# A nanobody against a NIPSNAP domain-containing protein from Actinomycetes

Target, a NIPSNAP domain-containing protein from Actinomycetes, numbered along the chain shown: MSTVQLRRYQVKSGEMEGFVERWHLVLPARQQYGFEVLFAFVDRSTNQFVWAVSYEGDSDDFDAAEKRLMESPEGAAIRAEYQAADHRGRLPVELLDDMFITKVDVLHQIWPTT

Starting nanobody, also numbered sequentially: EVQLVESGGGLVRAGGSLRLSCAASLRIPPGIRQTFGWFRQDPGKEREFVAAIIWQRDFTSYPDSVKGRFTISKDNARNAVYLQMNNLKPEDTAVYYCAVVLIDKERYTLATYWGQGTQVTVSS

Modelled complex:
């Protein structure tokens, strides 16, 4: 059983390239903590970043794993890199006009079949 | 593989100061980003981030709980980082751990190494 979050970010005008670079920095840390990225896309027509992340377990397991990541040395390094790379010290969330996260605790996989 | 050796812990009265050291066994090649961090943990409590420094940029980061009292710094010659802890309070009592995160931005990989921990005890 996996918990999936679908995340859709409305990125501030002119910030997409920097946001994507910082997103790439987080990827290995997420993988180390058991997260799998299912897809990641930039929609240039709407300036949105759309991606999905999966963790084996229920929603509580997902949240606990994310907390462990954020409290880890890897999380600290990633936060510091974001702040240092942005000339205003901004965190990734400050590069967004809006953020939509849909938690899907139970997915009924229709394809591919098991 | 990087080994980290912590030192400088001990017993100090509230209001006092301590300086922790974390010496790294190897220099990291150019092109690998390295971030050192200090963490602390009391028995039965969650581990807490205390300070971080990006070696190549001298950029430092702190949580509000220690900002203004604690300072992380580096020593290039000794391949070490320090945590200067001033105006210590009883709630700062914990085992303090050094960690380093090595990031290869070209390969999108990272590795993390921890020190053994050093006890800091702040008495009233």

Every structure and outcome below was computed, by predicting each complex and scoring its binding interface; nothing was measured.

## CDR3 and CDR1 beside His24 and Ala77

The first variant carried Tyr108→Gly in CDR3. In the starting design, which served as the first template, Tyr108 packed against His24 of the target. The variant scored level with the template, which was kept. Gly108 retained only a marginal contact with target Pro28, so the aromatic contact at His24 probably contributed little to the score in this context.

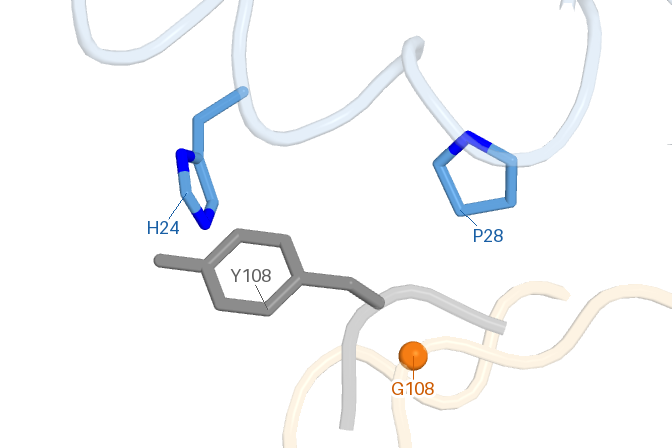
Close-up of Tyr108→Gly, with the old side chain in gray, the new one in orange and target residues His24 and Pro28 in blue. Only one of the repeated predictions is pictured each time, with dashes for its possible hydrogen bonds; the text goes by what most predictions agree on, which may be fewer bonds.

The replacement Gln34→Ser lay in CDR1, where Gln34 had no lasting contact with the target. This variant is predicted to bind better than the template, and Ser34 was carried forward. Ser34 did not touch the target either. Elsewhere, binder Tyr108 gained packing on target Leu25, Lys105 lost its own contact there, and binder Glu46 no longer sat near the like-charged Glu71 of the target. Relief of that repulsion may have helped, though the contacts do not settle the matter.

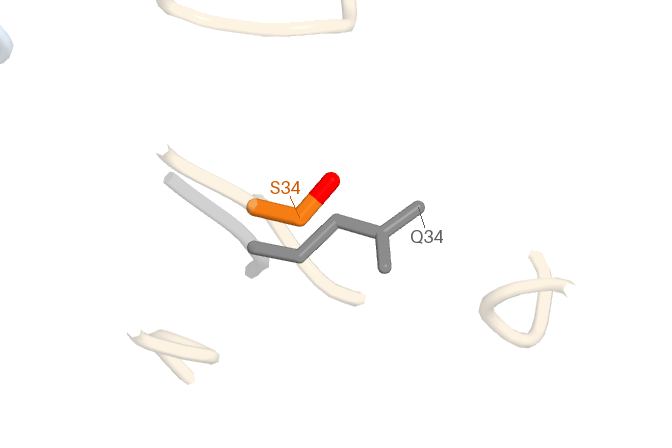
Close-up of Gln34→Ser, with no target residue close enough to be drawn.

At the neighboring CDR1 position, Thr35→Gly was introduced. Thr35 packed on target Ala77. The variant ranked far worse, and the template stood. Gly35 scarcely reached Ala77, and Phe59 of the binder lost its contact with target Ala84, although Lys105 regained Leu25. The likely reason is the missing side chain, which left the contact at Ala77 largely unfilled.

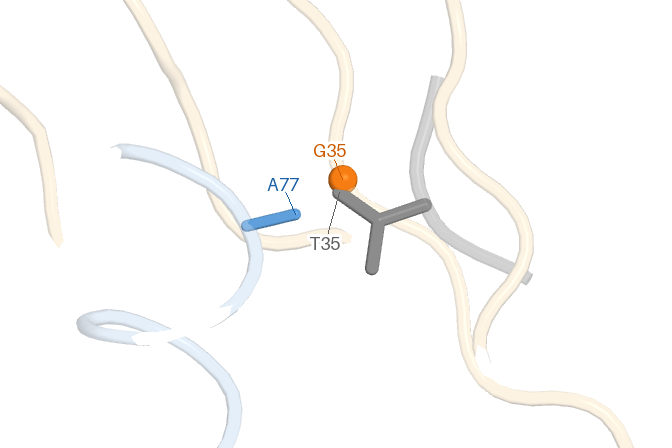
Close-up of Thr35→Gly, with target residue Ala77.

## Phe59 in CDR2 and Leu110 in CDR3

Two replacements were then made together, Phe59→His/Leu110→Arg. Phe59 packed on target Ala80, Gln83 and Ala84, while Leu110 lay against Ala29 and Glu74. The pair brought a large predicted loss and was not kept. His59 held Ala80 and Gln83, adding a hydrogen bond to Gln83, but lost Ala84. Arg110 hydrogen-bonded to the backbone of Leu25 and packed on Pro28 and Ala29, no longer on Glu74. Both changes put more polar groups where hydrophobic ones had been, which may explain the loss, but the variant cannot show which mattered more.

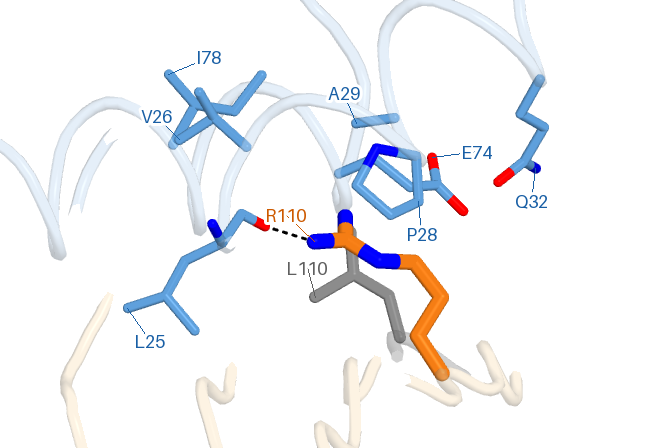
Close-up of Leu110→Arg, with target residues Leu25, Val26, Pro28, Ala29, Gln32, Glu74 and Ile78.

A single replacement at the same CDR3 position, Leu110→Met, gave a variant that was neither superior nor inferior by the score, so Leu110 remained. Met110 kept the old contacts with target Ala29 and Glu74, added Pro28, and made a hydrogen bond to Gln32 through its own backbone. In exchange, the salt bridge between binder Lys105 and target Glu81 disappeared. Methionine resembles leucine in size and hydrophobicity, which probably accounts for the even result.

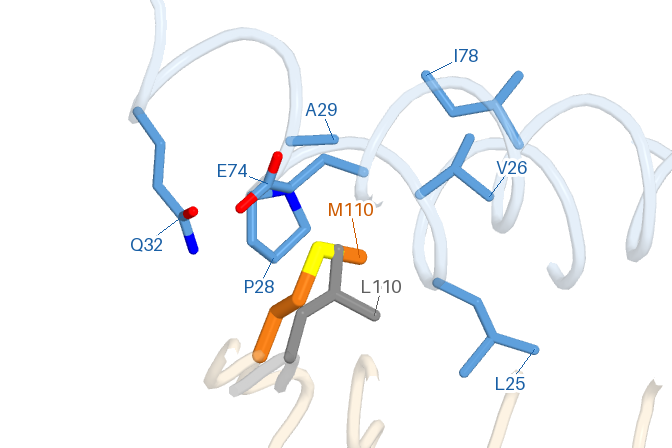
Close-up of Leu110→Met, with target residues Leu25, Val26, Pro28, Ala29, Gln32, Glu74 and Ile78.

## The CDR1 loop and Tyr108 in CDR3

Pro30→Ser changed a CDR1 residue with no lasting contact with the target. The variant outperformed the template in silico, and Ser30 joined Ser34 in the new one. Ser30 still made no contact itself, but Phe39 of the binder now packed on target Glu71, and Ile103 on Leu25. Replacing the rigid proline may have let the loop settle differently, an effect that the contacts can only suggest.

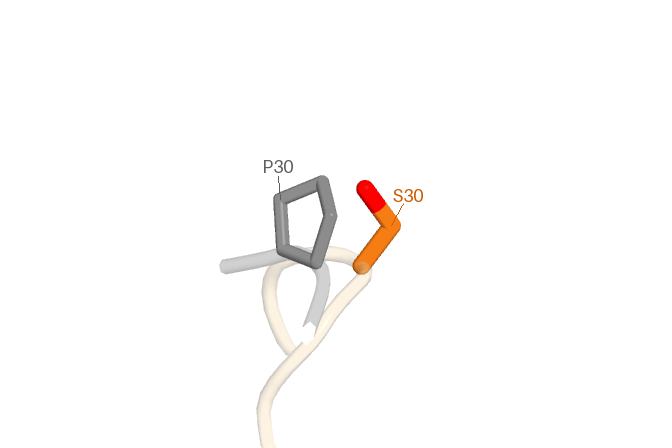
Close-up of Pro30→Ser, with no target residue close enough to be drawn.

Position 108 was revisited with Tyr108→Leu. In the current template Tyr108 packed on both His24 and Leu25 of the target. The replacement ranked worse and was dropped. Leu108 kept His24 but lost Leu25. Binder Phe39 and Phe49 also lost their contacts with target Glu71, and Glu46 came close to that same acidic residue. Since glycine had been tolerated here in the starting design, loss of the aromatic ring alone is a poor explanation; the disturbance around Glu71 is a likelier one.

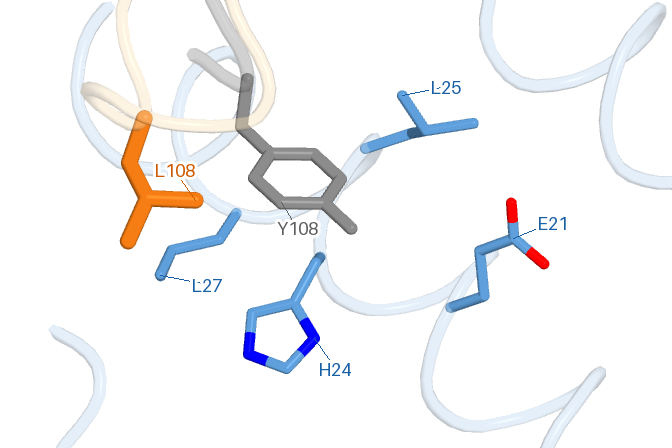
Close-up of Tyr108→Leu, with target residues Glu21, His24, Leu25 and Leu27.

## Phe59, Val101 and Ser61

In CDR2, Phe59→Arg replaced the ring that packed on target Ala80, Gln83 and Ala84. A predicted loss followed, and Phe59 was retained. Arg59 gave up all three contacts for a salt bridge with target Glu94. Binder Phe49 also lost its backbone hydrogen bond to Glu71, and Arg57 came near the like-charged Arg22 of the target. One new ion pair probably did not repay the lost hydrophobic packing.

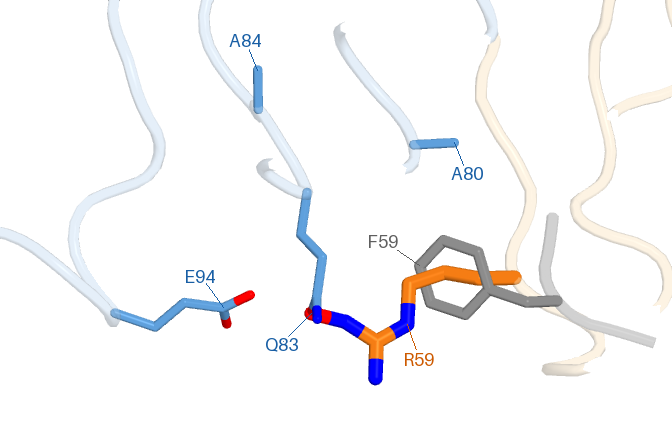
Close-up of Phe59→Arg, with target residues Ala80, Gln83, Ala84 and Glu94.

The CDR3 replacement Val101→Ile was among the smallest in size. Val101 packed on target Pro73 and Ala77. Even so, the variant is predicted to bind far worse, and valine stayed. Ile101 kept both contacts and added Glu74, while binder Phe39 and Phe49 lost their contacts with Glu71. The extra carbon was perhaps too much for a tightly packed site, pushing neighboring residues out of place.

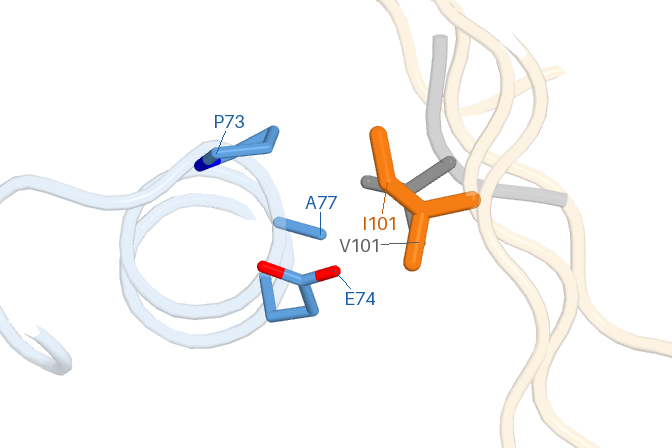
Close-up of Val101→Ile, with target residues Pro73, Glu74 and Ala77.

Ser61→Tyr placed a large aromatic residue in CDR2, where Ser61 had only grazed target Gln83. By the score the variant was far inferior, and it was set aside. Tyr61 did pack on Gln83, and Leu110 gained Pro28, whereas Phe39 lost Glu71. Tyrosine's bulk may fit poorly here, but these modest shifts do not fully explain so large a drop.

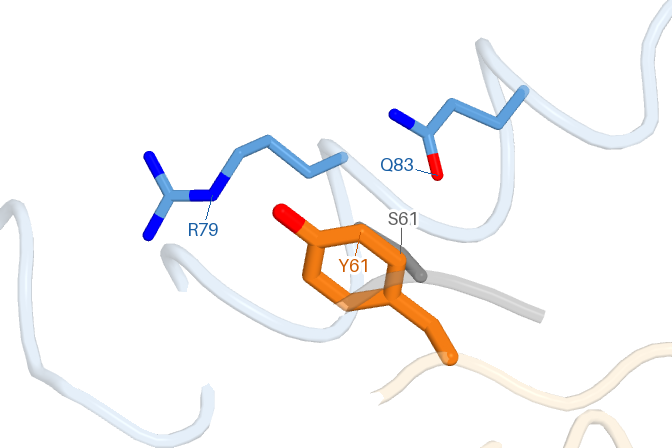
Close-up of Ser61→Tyr, with target residues Arg79 and Gln83.

## Loop residues away from the target, and Ile54

The double replacement Ile28→Thr/Ala111→Thr altered one residue in CDR1 and one in CDR3, neither in lasting contact with the target. Together they ranked better, and both entered the template. Neither threonine touched the target. Leu110 gained a backbone hydrogen bond to target Gln32, while Thr112 lost its packing on Glu74. The contacts do not account for the gain, nor can it be assigned to either replacement.

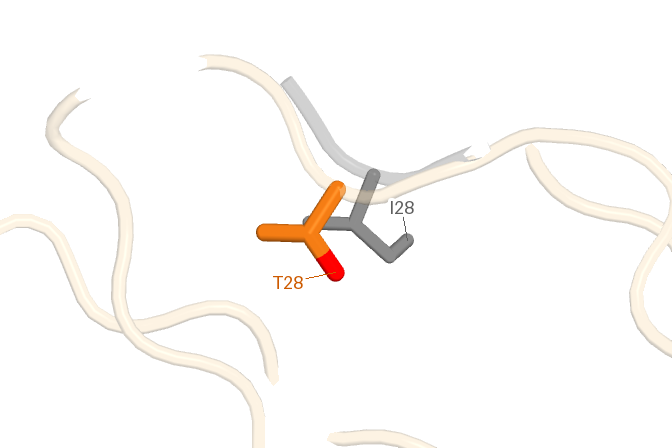
Close-up of Ile28→Thr, with no target residue close enough to be drawn.

Another pair, Ile54→Phe/Leu110→Lys, joined CDR2 and CDR3. Ile54 packed on target Ala80 and Glu81; Leu110 packed on Glu74 and held Gln32 through its backbone. The variant underperformed greatly in silico, leaving the template unchanged. Phe54 exchanged Glu81 for Ala84, where binder Phe59 lost its place. Lys110 packed on Pro28, Ala29 and Glu74 and hydrogen-bonded to Gln32. A larger ring in CDR2 may have crowded Phe59, but the two effects cannot be separated.

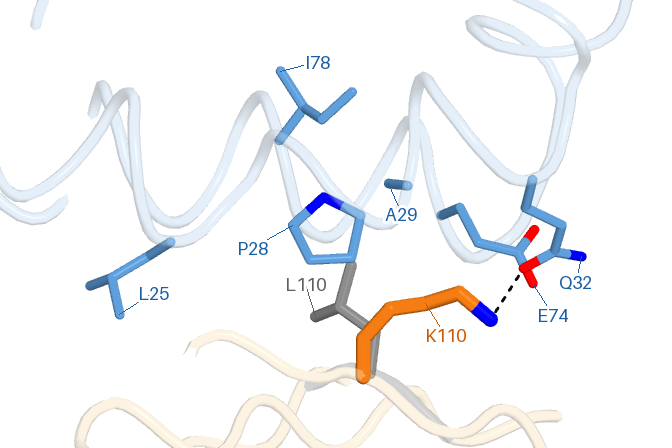
Close-up of Leu110→Lys, with target residues Leu25, Pro28, Ala29, Gln32, Glu74 and Ile78.

## Leu110 and Thr35 with aromatic side chains

Leu110→Tyr tested an aromatic residue alone at position 110, in place of the leucine that packed on target Glu74 and bonded to Gln32 through its backbone. The result was a large predicted loss, and leucine was kept. Tyr110 actually touched more of the target: Pro28, Ala29, Glu74 and Ile78, with a hydrogen bond to the backbone of Leu25. Binder Ile103, however, lost both Leu25 and Glu81, so the bulky ring probably displaced its neighbor.

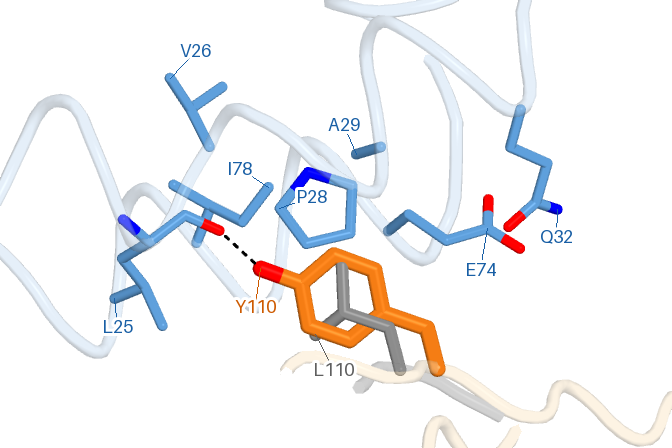
Close-up of Leu110→Tyr, with target residues Leu25, Val26, Pro28, Ala29, Gln32, Glu74 and Ile78.

With Thr35→Tyr, the CDR1 residue packing on target Ala77 became much larger. This variant, too, ranked far worse than the template and was rejected. Tyr35 kept Ala77 and added Ala80 and Glu81, including a hydrogen bond to Glu81. Yet binder Arg33 and Ile103 lost their packing on Glu81, which suggests that the ring crowded them out.

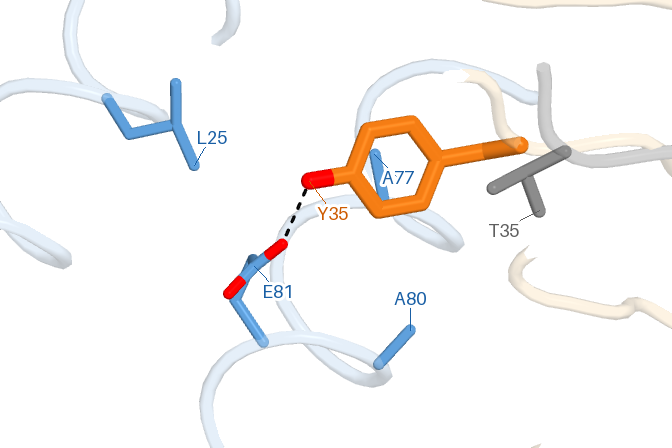
Close-up of Thr35→Tyr, with target residues Leu25, Ala77, Ala80 and Glu81.

## Arg57 and Lys105

Arg57→Gln, in CDR2, replaced a side chain that packed on target Ala84 and hydrogen-bonded to its backbone. No predicted change resulted, and arginine was retained. Gln57 preserved the hydrogen bond but not the packing. That bond may be the more useful part of the contact, and it does not require a positive charge.

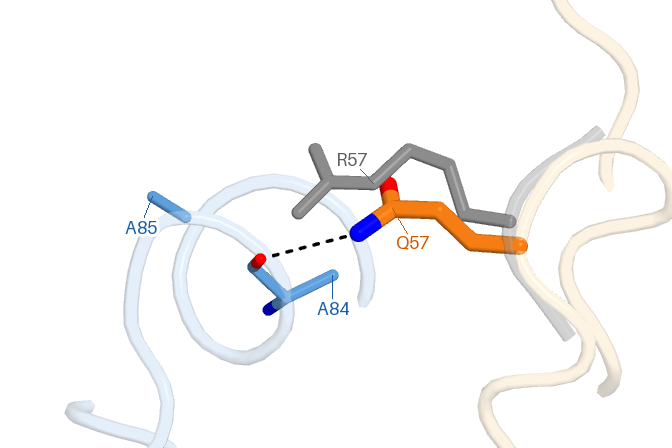
Close-up of Arg57→Gln, with target residues Ala84 and Ala85.

Lys105→Arg kept the positive charge in CDR3, where Lys105 formed a salt bridge with target Glu81. The variant tied with the template, and lysine stayed. Arg105 made only slight contact with Glu81, so the salt bridge probably added little to the score.

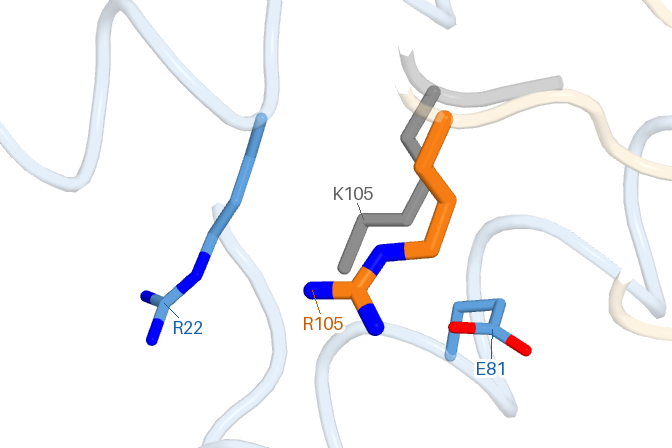
Close-up of Lys105→Arg, with target residues Arg22 and Glu81.

## The resulting design and what the target wants

The best design overall combined Ile28→Thr, Pro30→Ser, Gln34→Ser and Ala111→Thr, and it ranked far better than the starting nanobody.

Final design: EVQLVESGGGLVRAGGSLRLSCAASLRTPSGIRSTFGWFRQDPGKEREFVAAIIWQRDFTSYPDSVKGRFTISKDNARNAVYLQMNNLKPEDTAVYYCAVVLIDKERYTLTTYWGQGTQVTVSS

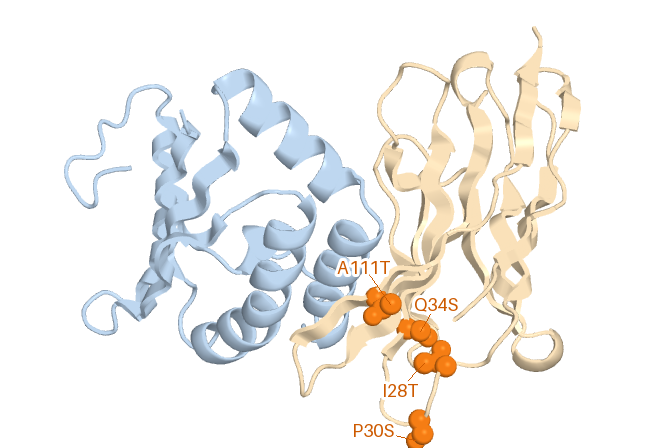
The whole final complex, with the target in pale blue, the binder in pale orange and the side chains that differ from the start as orange spheres.

The predictions favor a closely fitted, largely hydrophobic surface against the target's helices. Position 35 favors threonine: glycine was too small and tyrosine apparently too large. Position 101 favors valine over even isoleucine, and position 61 serine over tyrosine. Position 59 favors phenylalanine over arginine; histidine was tried only alongside another change. Position 110 accepts leucine or methionine but not tyrosine, and arginine and lysine appeared there only in pairs that fared badly. Ile54 packs well as it is, though its one replacement was also paired.

Charge and hydrogen bonding seem more negotiable at the edges. Glutamine can stand in for Arg57, and arginine for Lys105. Position 108 is less clear, since glycine matched tyrosine in the starting design while leucine ranked worse in a later template. Arg33, Phe39, Phe49, Ala99, Ile103, Thr112 and Trp114 also line the predicted interface, but none was replaced, so their importance remains untested.

Every predicted gain came from small hydroxyl residues at positions that do not touch the target: serine at 30 and 34, and threonine at 28 and 111 as an unseparated pair. What the predictions advise against is added bulk within the packed center, even when it brings new contacts, and trading the phenylalanine at 59 for a charge.